# Fitting a nanobody to a helical site on a Rhizomicrobium protein

This site posed a familiar chemical problem: small nonpolar patches on helices, interspersed with lysines, arginines and polar side chains. A binder had to cover the greasy parts while compensating any polar groups it shielded from water. The target was a tetratricopeptide repeat-containing protein from Rhizomicrobium, possibly just one domain of it.

Target sequence: MKRMMAALSLSCLALAPLAHAADAKLSDCVSMQKQVSTALENAVSNPNAESARQEAQNGRSFCTSRLYDKGVAHYAKALELLNKS

Starting nanobody: QVQLQESGGGLVQAGGSLRLSCAASGSDSRIKAFGWYRQAPGKEREQVAGIVIFDLIFYADSVKGRFTISRDNDTVYLQMNSLKPEDTAVYYCAASTDLSGDDYDDLDYWGQGTQVTVSS

Computed backbone of the complex, before any changes:
Amino acid sequence: MKRMMAALSLSCLALAPLAHAADAKLSDCVSMQKQVSTALENAVSNPNAESARQEAQNGRSFCTSRLYDKGVAHYAKALELLNKS
Amino acid sequence: QVQLQESGGGLVQAGGSLRLSCAASGSDSRIKAFGWYRQAPGKEREQVAGIVIFDLIFYADSVKGRFTISRDNDTVYLQMNSLKPEDTAVYYCAASTDLSGDDYDDLDYWGQGTQVTVSS
């Protein structure tokens, strides 16, 4: 007798994580730096502005060390803190 | 058709300073990246410093803290302080109007080079 597996509700599973997305490149760092700089200029009163600025600094440091994936991830975190992503 | 003109090279004693300049002309598009490269006799050309739009600045580990790249419109500079004999090389300016590569290793336009010689 086959045992029935418990049916998991397959509601709208999101796309798999982007584990195989194309690696970030210099142009991604340039685009993200522009976006973050603009968002920080508009975030004078944002309570997360200091933390976002630190994440942007980390993003810049990784990008200028040619670690583009890490740099872009830190820039993305900065935007998330500013609620601009 | 970007044309690059380097200046400022020469002979200097160890511990001294030089400032290289590179003026770009003839570009129909905004220059998005400048770089300084060098090639010593018997060695491969290496990136020394780069400056990309939005203040992304790159240095080789061997020159960090001693060299400073800066940009004013279509002119790029390399301030070289605390020079060492191993800094002796031909220094090349390079530029690009787009960022089509995966990395900052090859730029589209190149100057003729300027000799820097550091005596001990």
């Amino acid at each position: 007798m086959k045992r029935m597996m418990a049916a998991l509700s397959l509601s709208c599973l999101a796309l798999a994580p982007l584990a195989h997305a194309a690696d970030a490149k210099l142009s991604d760092c340039v685009s993200m730096q522009k976006q973050v700089s603009t968002a920080l200029e508009n975030a004078v009163s944002n309570p997360n502005a200091e933390s976002a600025r630190q994440e942007a600094q980390n993003g810049r440091s990784f990008c200028t060390s040619r670690l583009y994936d890490k740099g872009v991830a830190h820039y993305a975190k900065a935007l998330e803190l500013l609620n601009k992503s | 058709q970007v044309q690059l003109q380097e200046s400022g090279g020469g002979l200097v004693q160890a511990g001294g300073s030089l400032r290289l300049s590179c003026a770009a002309s003839g570009s129909d598009s905004r220059i998005k990246a400048f770089g300084w490269y060098r090639q010593a006799p018997g060695k491969e050309r290496e990136q020394v410093a780069g400056i990309v739009i939005f203040d992304l600045i790159f240095y080789a580990d061997s020159v960090k803290g001693r060299f400073t790249i800066s940009r004013d419109n279509d002119t790029v500079y390399l301030q070289m302080n605390s020079l060492k004999p191993e800094d002796t090389a031909v220094y090349y300016c390079a530029a690009s109007t787009d960022l089509s590569g995966d990395d900052y290793d090859d730029l589209d336009y190149w100057g003729q080079g300027t000799q820097v010689t550091v005596s001990s």

All structures were predicted, and each effect came from comparing modelled interfaces, with nothing measured. Numbering runs sequentially along each chain rather than by an antibody scheme, and mutations always refer to the nanobody.

## Trial 1: D55Y, L56T, G101E

In CDR2, Asp55 made a backbone hydrogen bond to target Arg60, and Leu56 lay against target Cys29, Val30 and Thr64. Gly101 in CDR3 had no steady partner. The variant was predicted to bind far more weakly, with no reliable docking position. A small, polar threonine may have covered the nonpolar patch poorly.

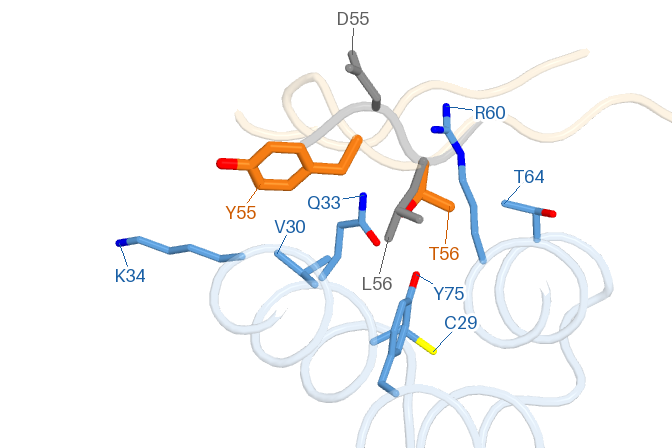
L56T and D55Y overlaid on the earlier pose near target Cys29, Val30 and Arg60, with old side chains gray, new ones orange and target residues blue. Throughout, dashed lines are the polar contacts of just the one model drawn; the text counts only contacts that most of the models share.

## Trial 2: L99I, G101S, Y104T

All three positions were in CDR3. Leu99 rested on target Val30, Gly101 was free, and Tyr104 grazed target Leu26 and Arg66. Computed binding went up, making this the best design so far. Ile99 now met target Leu26 and Ser27, Ser101 reached target Lys25, and Thr104 kept the light contacts. The loop may have fitted the start of the helix better, though no single mutation could be credited.

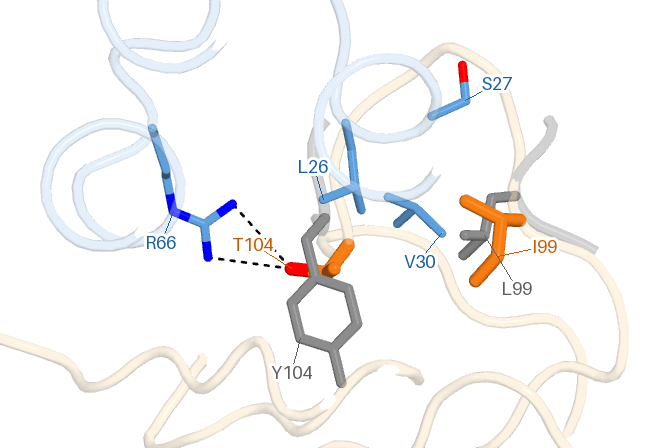
L99I and Y104T beside target Leu26, Ser27, Val30 and Arg66.

## Trial 3: F54D, D55Y, L56F

Phe54 covered target Val30, Gln33 and Lys34, Asp55 had its backbone bond to target Arg60, and Leu56 sat on target Cys29, Val30 and Thr64. This variant was predicted to bind more tightly and was carried forward.

Asp54 made no lasting contact, and Asp103 lost its salt bridge to target Arg66. However, Tyr55 kept the backbone bond while lying against target Gln33 and Arg60. Phe56 retained the leucine's partners and added target Gln33, Arg60, Cys63 and Tyr75. The broad rings probably buried enough surface between the helices to outweigh the losses. D55Y had also appeared in trial 1, so its value seemed to depend on the accompanying mutations.

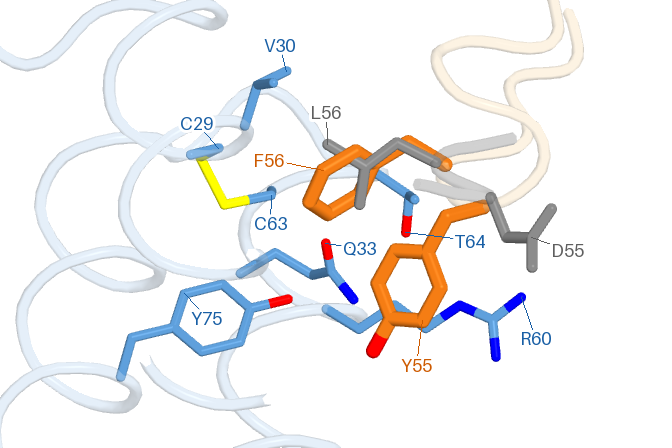
L56F and D55Y among target Cys29, Val30, Gln33, Arg60, Cys63 and Tyr75.

## Trial 4: K32E, S101G, D102N

Lys32 in CDR1 had no stable contact, Ser101 by now only brushed target Leu26 and Ser27, and Asp102 formed a salt bridge with target Lys25. The result was expected to be a stronger binder and became the best design so far.

Glu32 paired with target Lys34, and Ile53 gained contact with target Gln33. Asn102 gave up the Lys25 bridge, while the restored Gly101 barely met the target. Putting an acid in place of a base near a target lysine plausibly helped, although that mutation was not tested alone.

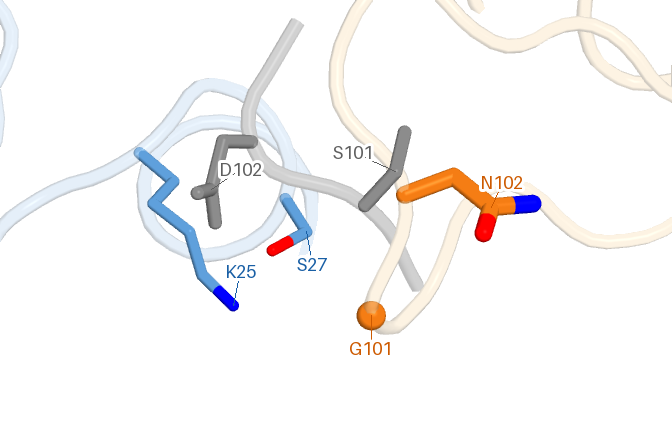
S101G and D102N near target Lys25 and Ser27.

## Trial 5: Y55N, F56P, F58V

Tyr55 lay on target Gln33 and Arg60, Phe56 sat between the helices, and Phe58 covered target Leu26, Thr64 and Arg66. Computed binding fell sharply, and no dependable pose emerged. Removing three rings probably stripped out the core of the interface, and proline may also have distorted CDR2.

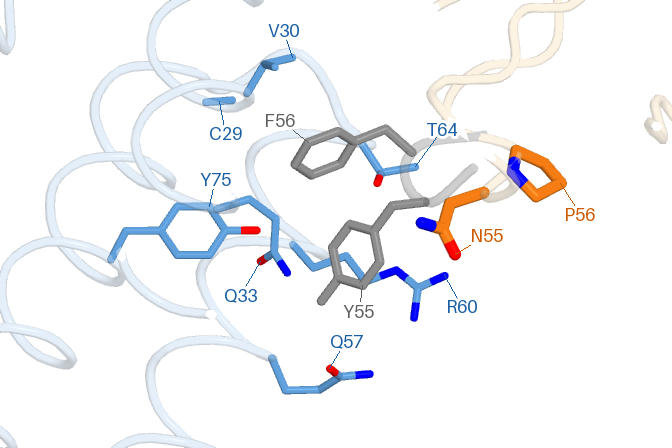
F56P and Y55N overlaid on the earlier pose near target Val30, Gln33, Arg60 and Tyr75.

## Trial 6: Y55D, F58L, G101I

Tyr55 leaned on target Gln33 and Arg60, Phe58 on target Leu26, Thr64 and Arg66, and Gly101 skimmed target Lys25 and Ser27. A much weaker binder was predicted. Leu58 kept the same partners and Ile101 found none, while Asp55 bonded to target Gln33 but lost Arg60. Around target Arg66, the nanobody's Gln47 lost its hydrogen bond, Tyr59 gained a backbone one, and Lys64 brought a like charge close. Smaller side chains may have let the interface shift unfavorably.

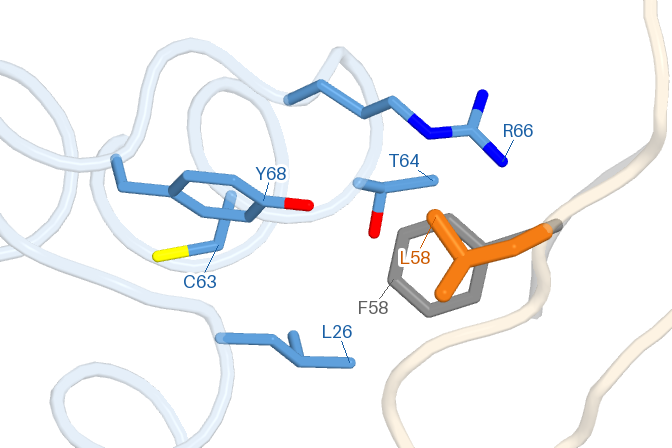
F58L beside target Leu26, Thr64 and Arg66.

## Trial 7: I53V, F58H, N102S

Ile53 touched target Val30 and Gln33, Phe58 spanned target Leu26, Thr64 and Arg66, and Asn102 was unengaged. Computed binding dropped a long way. Val53 reached only Val30, and Ser102 made glancing contacts. His58 hydrogen-bonded to Arg66 but left Leu26 and Thr64, suggesting that one polar bond was a poor exchange for nonpolar coverage.

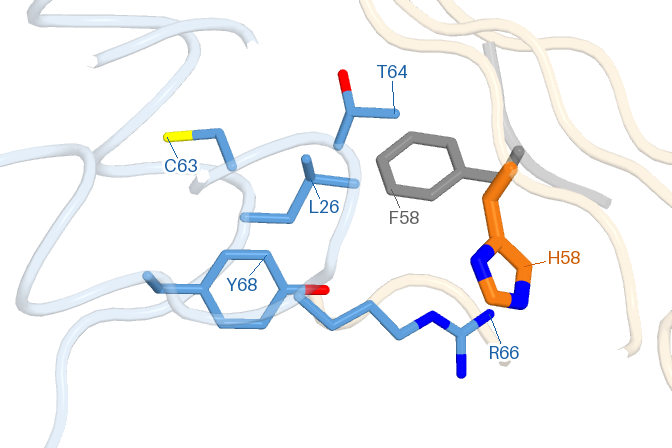
F58H near target Leu26, Thr64 and Arg66.

## Trial 8: R30K, F34M, I57L

The nanobody's Arg30 and Phe34, both in CDR1, made no steady target contacts, and Ile57 just grazed target Thr64. Predicted binding was essentially unchanged, so the mutations were not kept. The replacements were equally uninvolved, as one might expect of conservative swaps outside the main interface.

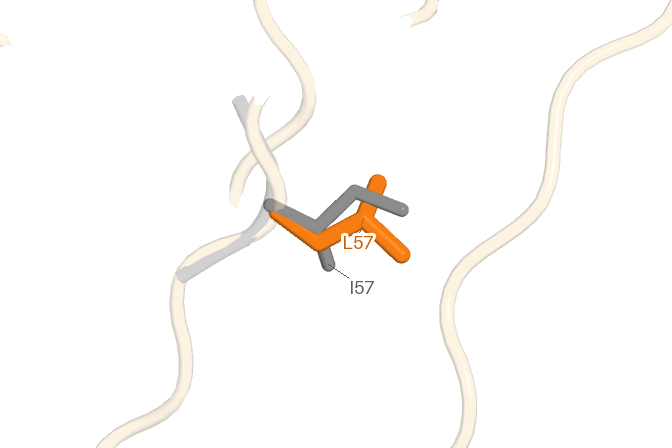
I57L, with no target residue close enough to be drawn.

## Trial 9: Y55F, N102R, T104Q

Tyr55 contacted target Gln33 and Arg60, Asn102 had no partner, and Thr104 rested on target Leu26. Computed binding stayed about level, and the best design so far stood. Phe55 reproduced the tyrosine's contacts, suggesting that the ring mattered more than the hydroxyl. Arg102 gained backbone bonds with target Ser27, perhaps offsetting Gln104's looser contact and Ile53's loss of target Gln33.

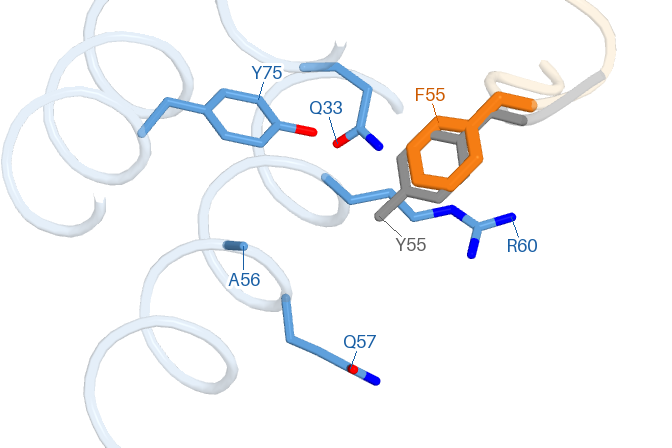
Y55F beside target Gln33 and Arg60.

## Trial 10: Y55D, I99L, T104W

Tyr55 lay along target Gln33 and Arg60, Ile99 had settled on target Val30, and Thr104 met target Leu26. The variant was expected to be a far weaker binder. Asp55 nevertheless gained a salt bridge to Arg60, Leu99 moved to Leu26 and Ser27, and Trp104 touched Leu26 and Arg66. Meanwhile Phe58 slipped off target Leu26 and Thr64, and Ile53 off Gln33. That lost packing may have cost more than the new contacts returned.

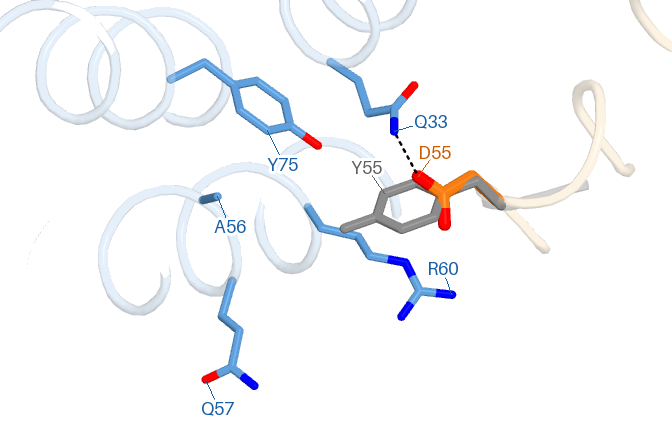
Y55D near target Gln33 and Arg60.

## Trial 11: I53V, S100A, G101S

Ile53 sat against target Val30 and Gln33, while Ser100 and Gly101 hovered by target Ser27. Computed binding went down. Ala100 stayed marginal and Ser101 had no steady contact. Val53 again missed Gln33, so isoleucine's extra carbon probably supplied useful reach.

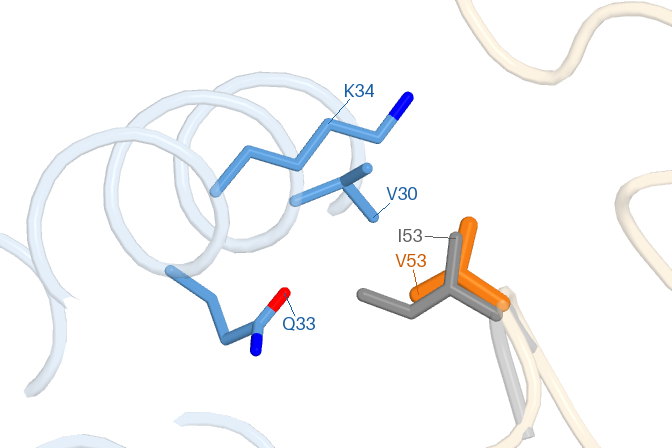
I53V next to target Val30, Gln33 and Lys34.

## Trial 12: Y55G, F58W, D103F

Tyr55 covered target Gln33 and Arg60, Phe58 covered target Leu26, Thr64 and Arg66, and Asp103 barely reached target Lys25. Predicted binding was much weaker, with no convincing placement on the target. Glycine removed a packing surface and may have loosened CDR2, while tryptophan could have been awkward at 58.

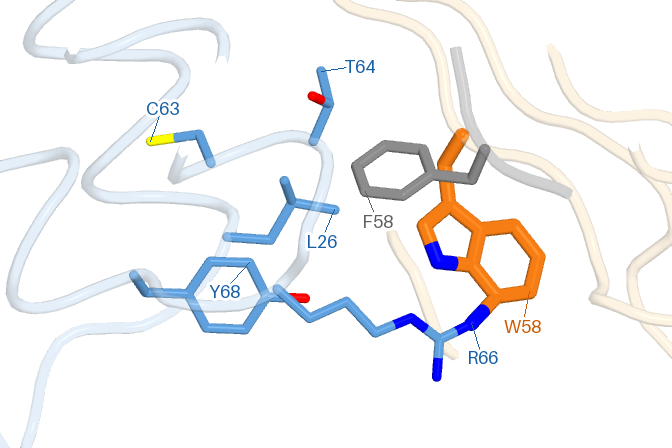
F58W with target Leu26, Thr64 and Arg66.

## Trial 13: E32D, F56E, F58Y

Glu32 paired with target Lys34, Phe56 nestled among target Cys29, Val30, Cys63 and Tyr75, and Phe58 lay over target Leu26, Thr64 and Arg66. Computed binding plunged and the pose became uncertain. Burying a carboxylate at 56 was the likeliest problem, leaving the two milder mutations hard to judge.

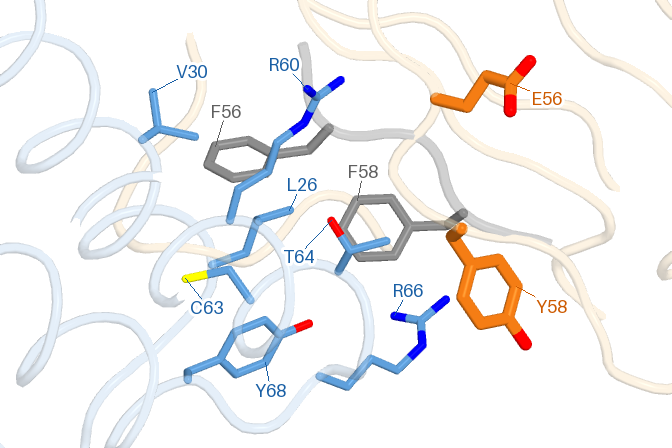
F56E and F58Y overlaid on the earlier pose near target Leu26, Val30, Cys63 and Arg66.

## Trial 14: E32Q, F56I, T104Q

Glu32 bridged to target Lys34, Phe56 spanned the helices, and Thr104 touched target Leu26. This combination was predicted to bind far more weakly and could not be docked reliably. T104Q had been tolerated in trial 9, which pointed toward the lost charge or the lost ring. Isoleucine, though nonpolar, may have been the wrong shape for 56.

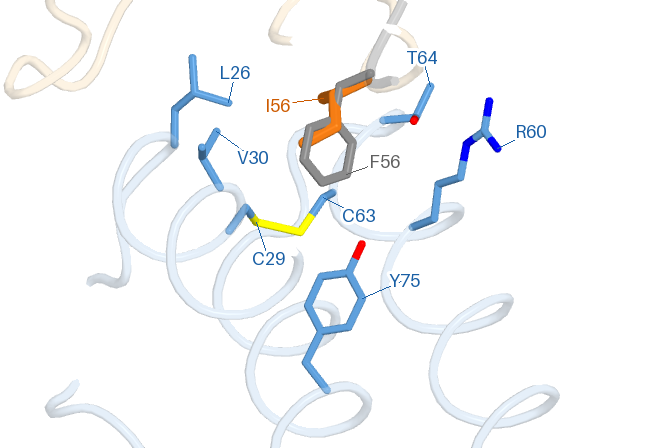
F56I among target Cys29, Val30, Arg60, Cys63 and Tyr75.

## Trial 15: E32R, F58H, S100T

Glu32 held target Lys34, Phe58 rested on target Leu26, Thr64 and Arg66, and Ser100 brushed target Ser27. The model expected a much weaker binder and gave no trustworthy pose. Arg32 could have repelled Lys34, and histidine may again have covered its patch poorly.

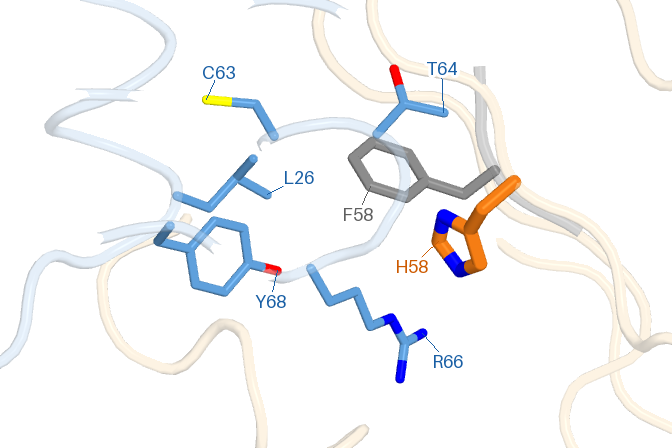
F58H beside target Leu26, Thr64 and Arg66.

## Trial 16: E32L, I53E, Y55D

Glu32 engaged target Lys34, Ile53 lay on target Val30 and Gln33, and Tyr55 on target Gln33 and Arg60. Computed binding went down steeply. Leu32 only grazed Val30, Glu53 took over the Lys34 salt bridge, and Asp55 formed another with Arg60. Ion pairs at exposed sites compete with water, and these apparently could not replace the lost packing.

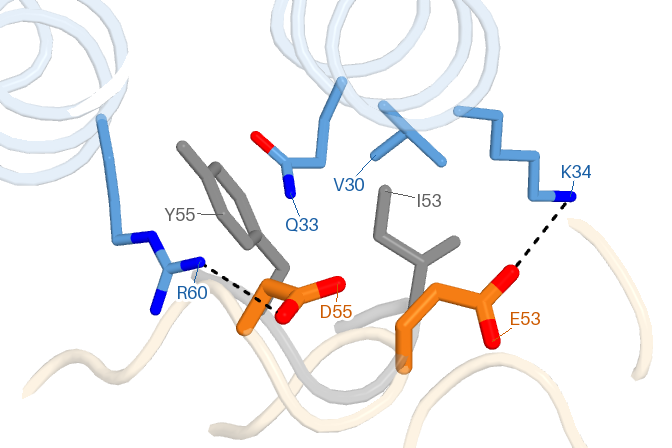
Y55D and I53E near target Val30, Gln33, Lys34 and Arg60.

## Trial 17: Y55D, F58W, N102L

Tyr55 flanked target Gln33 and Arg60, Phe58 met target Leu26, Thr64 and Arg66, and Asn102 was free. The variant was predicted to bind much more weakly. Asp55 and Trp58 still touched the same partners, Leu102 barely engaged, and Asp103 gained hydrogen bonds to target Leu26 and Ser27. Although the Gln47 bond to target Arg66 vanished, the contacts did not readily explain so large a drop.

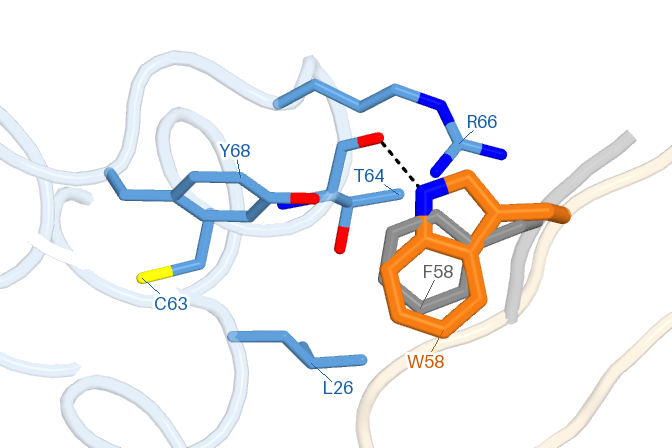
F58W near target Leu26, Thr64 and Arg66.

## Trial 18: Y55E, I57H, G101I

Tyr55 rested against target Gln33 and Arg60, while Ile57 and Gly101 barely met the target. A weaker binder was expected. Glu55 touched Gln33 and bridged to Arg60, His57 remained peripheral, and Ile101 made a backbone bond with target Ser27. The loss was smaller than with the Y55D variants, perhaps because glutamate is longer, though the accompanying mutations differed.

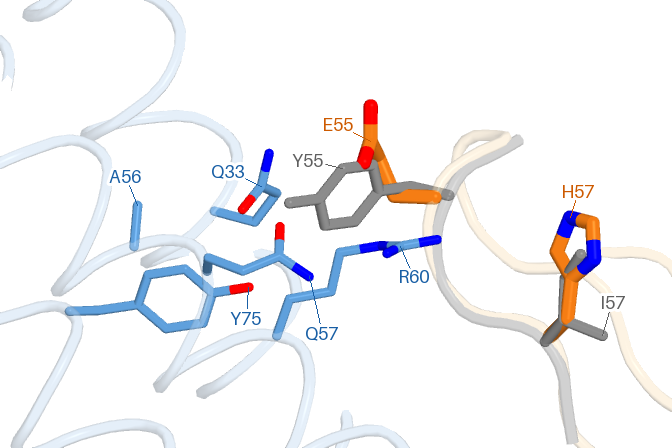
Y55E and I57H near target Gln33 and Arg60.

## Trial 19: Y55D, N102D, T104W

Tyr55 contacted target Gln33 and Arg60, Asn102 had no steady partner, and Thr104 sat on target Leu26. Computed binding fell heavily. Salt bridges formed from Asp55 to target Arg60 and from Asp103 to target Arg66, and Asp102 bonded to target Leu26 and Tyr68. Trp104 made only light contact, and Gln47 lost its bond to Arg66. Once more, added polar contacts seemed unable to make up for the ring at 55.

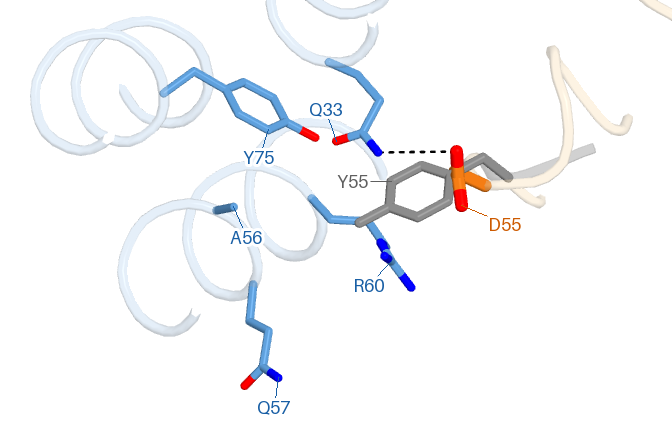
Y55D beside target Gln33 and Arg60.

## The overall best design

The trial 4 design finished best, carrying K32E, F54D, D55Y, L56F, L99I, D102N and Y104T. It was predicted to bind far more tightly than the starting nanobody, with moderate confidence in the modelled interface.

Final sequence: QVQLQESGGGLVQAGGSLRLSCAASGSDSRIEAFGWYRQAPGKEREQVAGIVIDYFIFYADSVKGRFTISRDNDTVYLQMNSLKPEDTAVYYCAASTDISGNDTDDLDYWGQGTQVTVSS

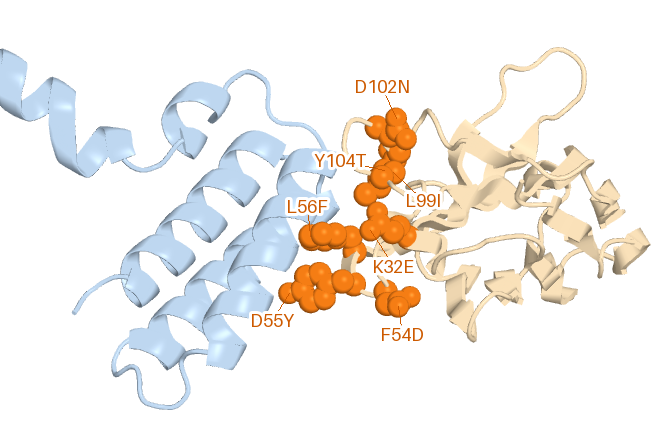
The whole final complex, with the target pale blue, the nanobody pale orange and side chains that differ from the start as orange spheres.

## What this target wants

The predictions favored an aromatic CDR2 core: phenylalanine at 56 among target Cys29, Val30, Cys63 and Tyr75, tyrosine or phenylalanine at 55 along target Gln33 and Arg60, and phenylalanine at 58 over target Leu26, Thr64 and Arg66. Around it, they favored Ile53 on target Val30 and Gln33, Glu32 opposite target Lys34, and framework Gln47 bonded to target Arg66. In CDR3, Ile99 and Thr104 added nonpolar contact, while position 102 appeared more tolerant.

The changes to avoid were shrinking or charging the core rings, replacing Phe58 even with another ring, shortening Ile53, and trading packing for extra salt bridges. Because mutations always came in groups, these preferences were inferred from recurring patterns in the predictions.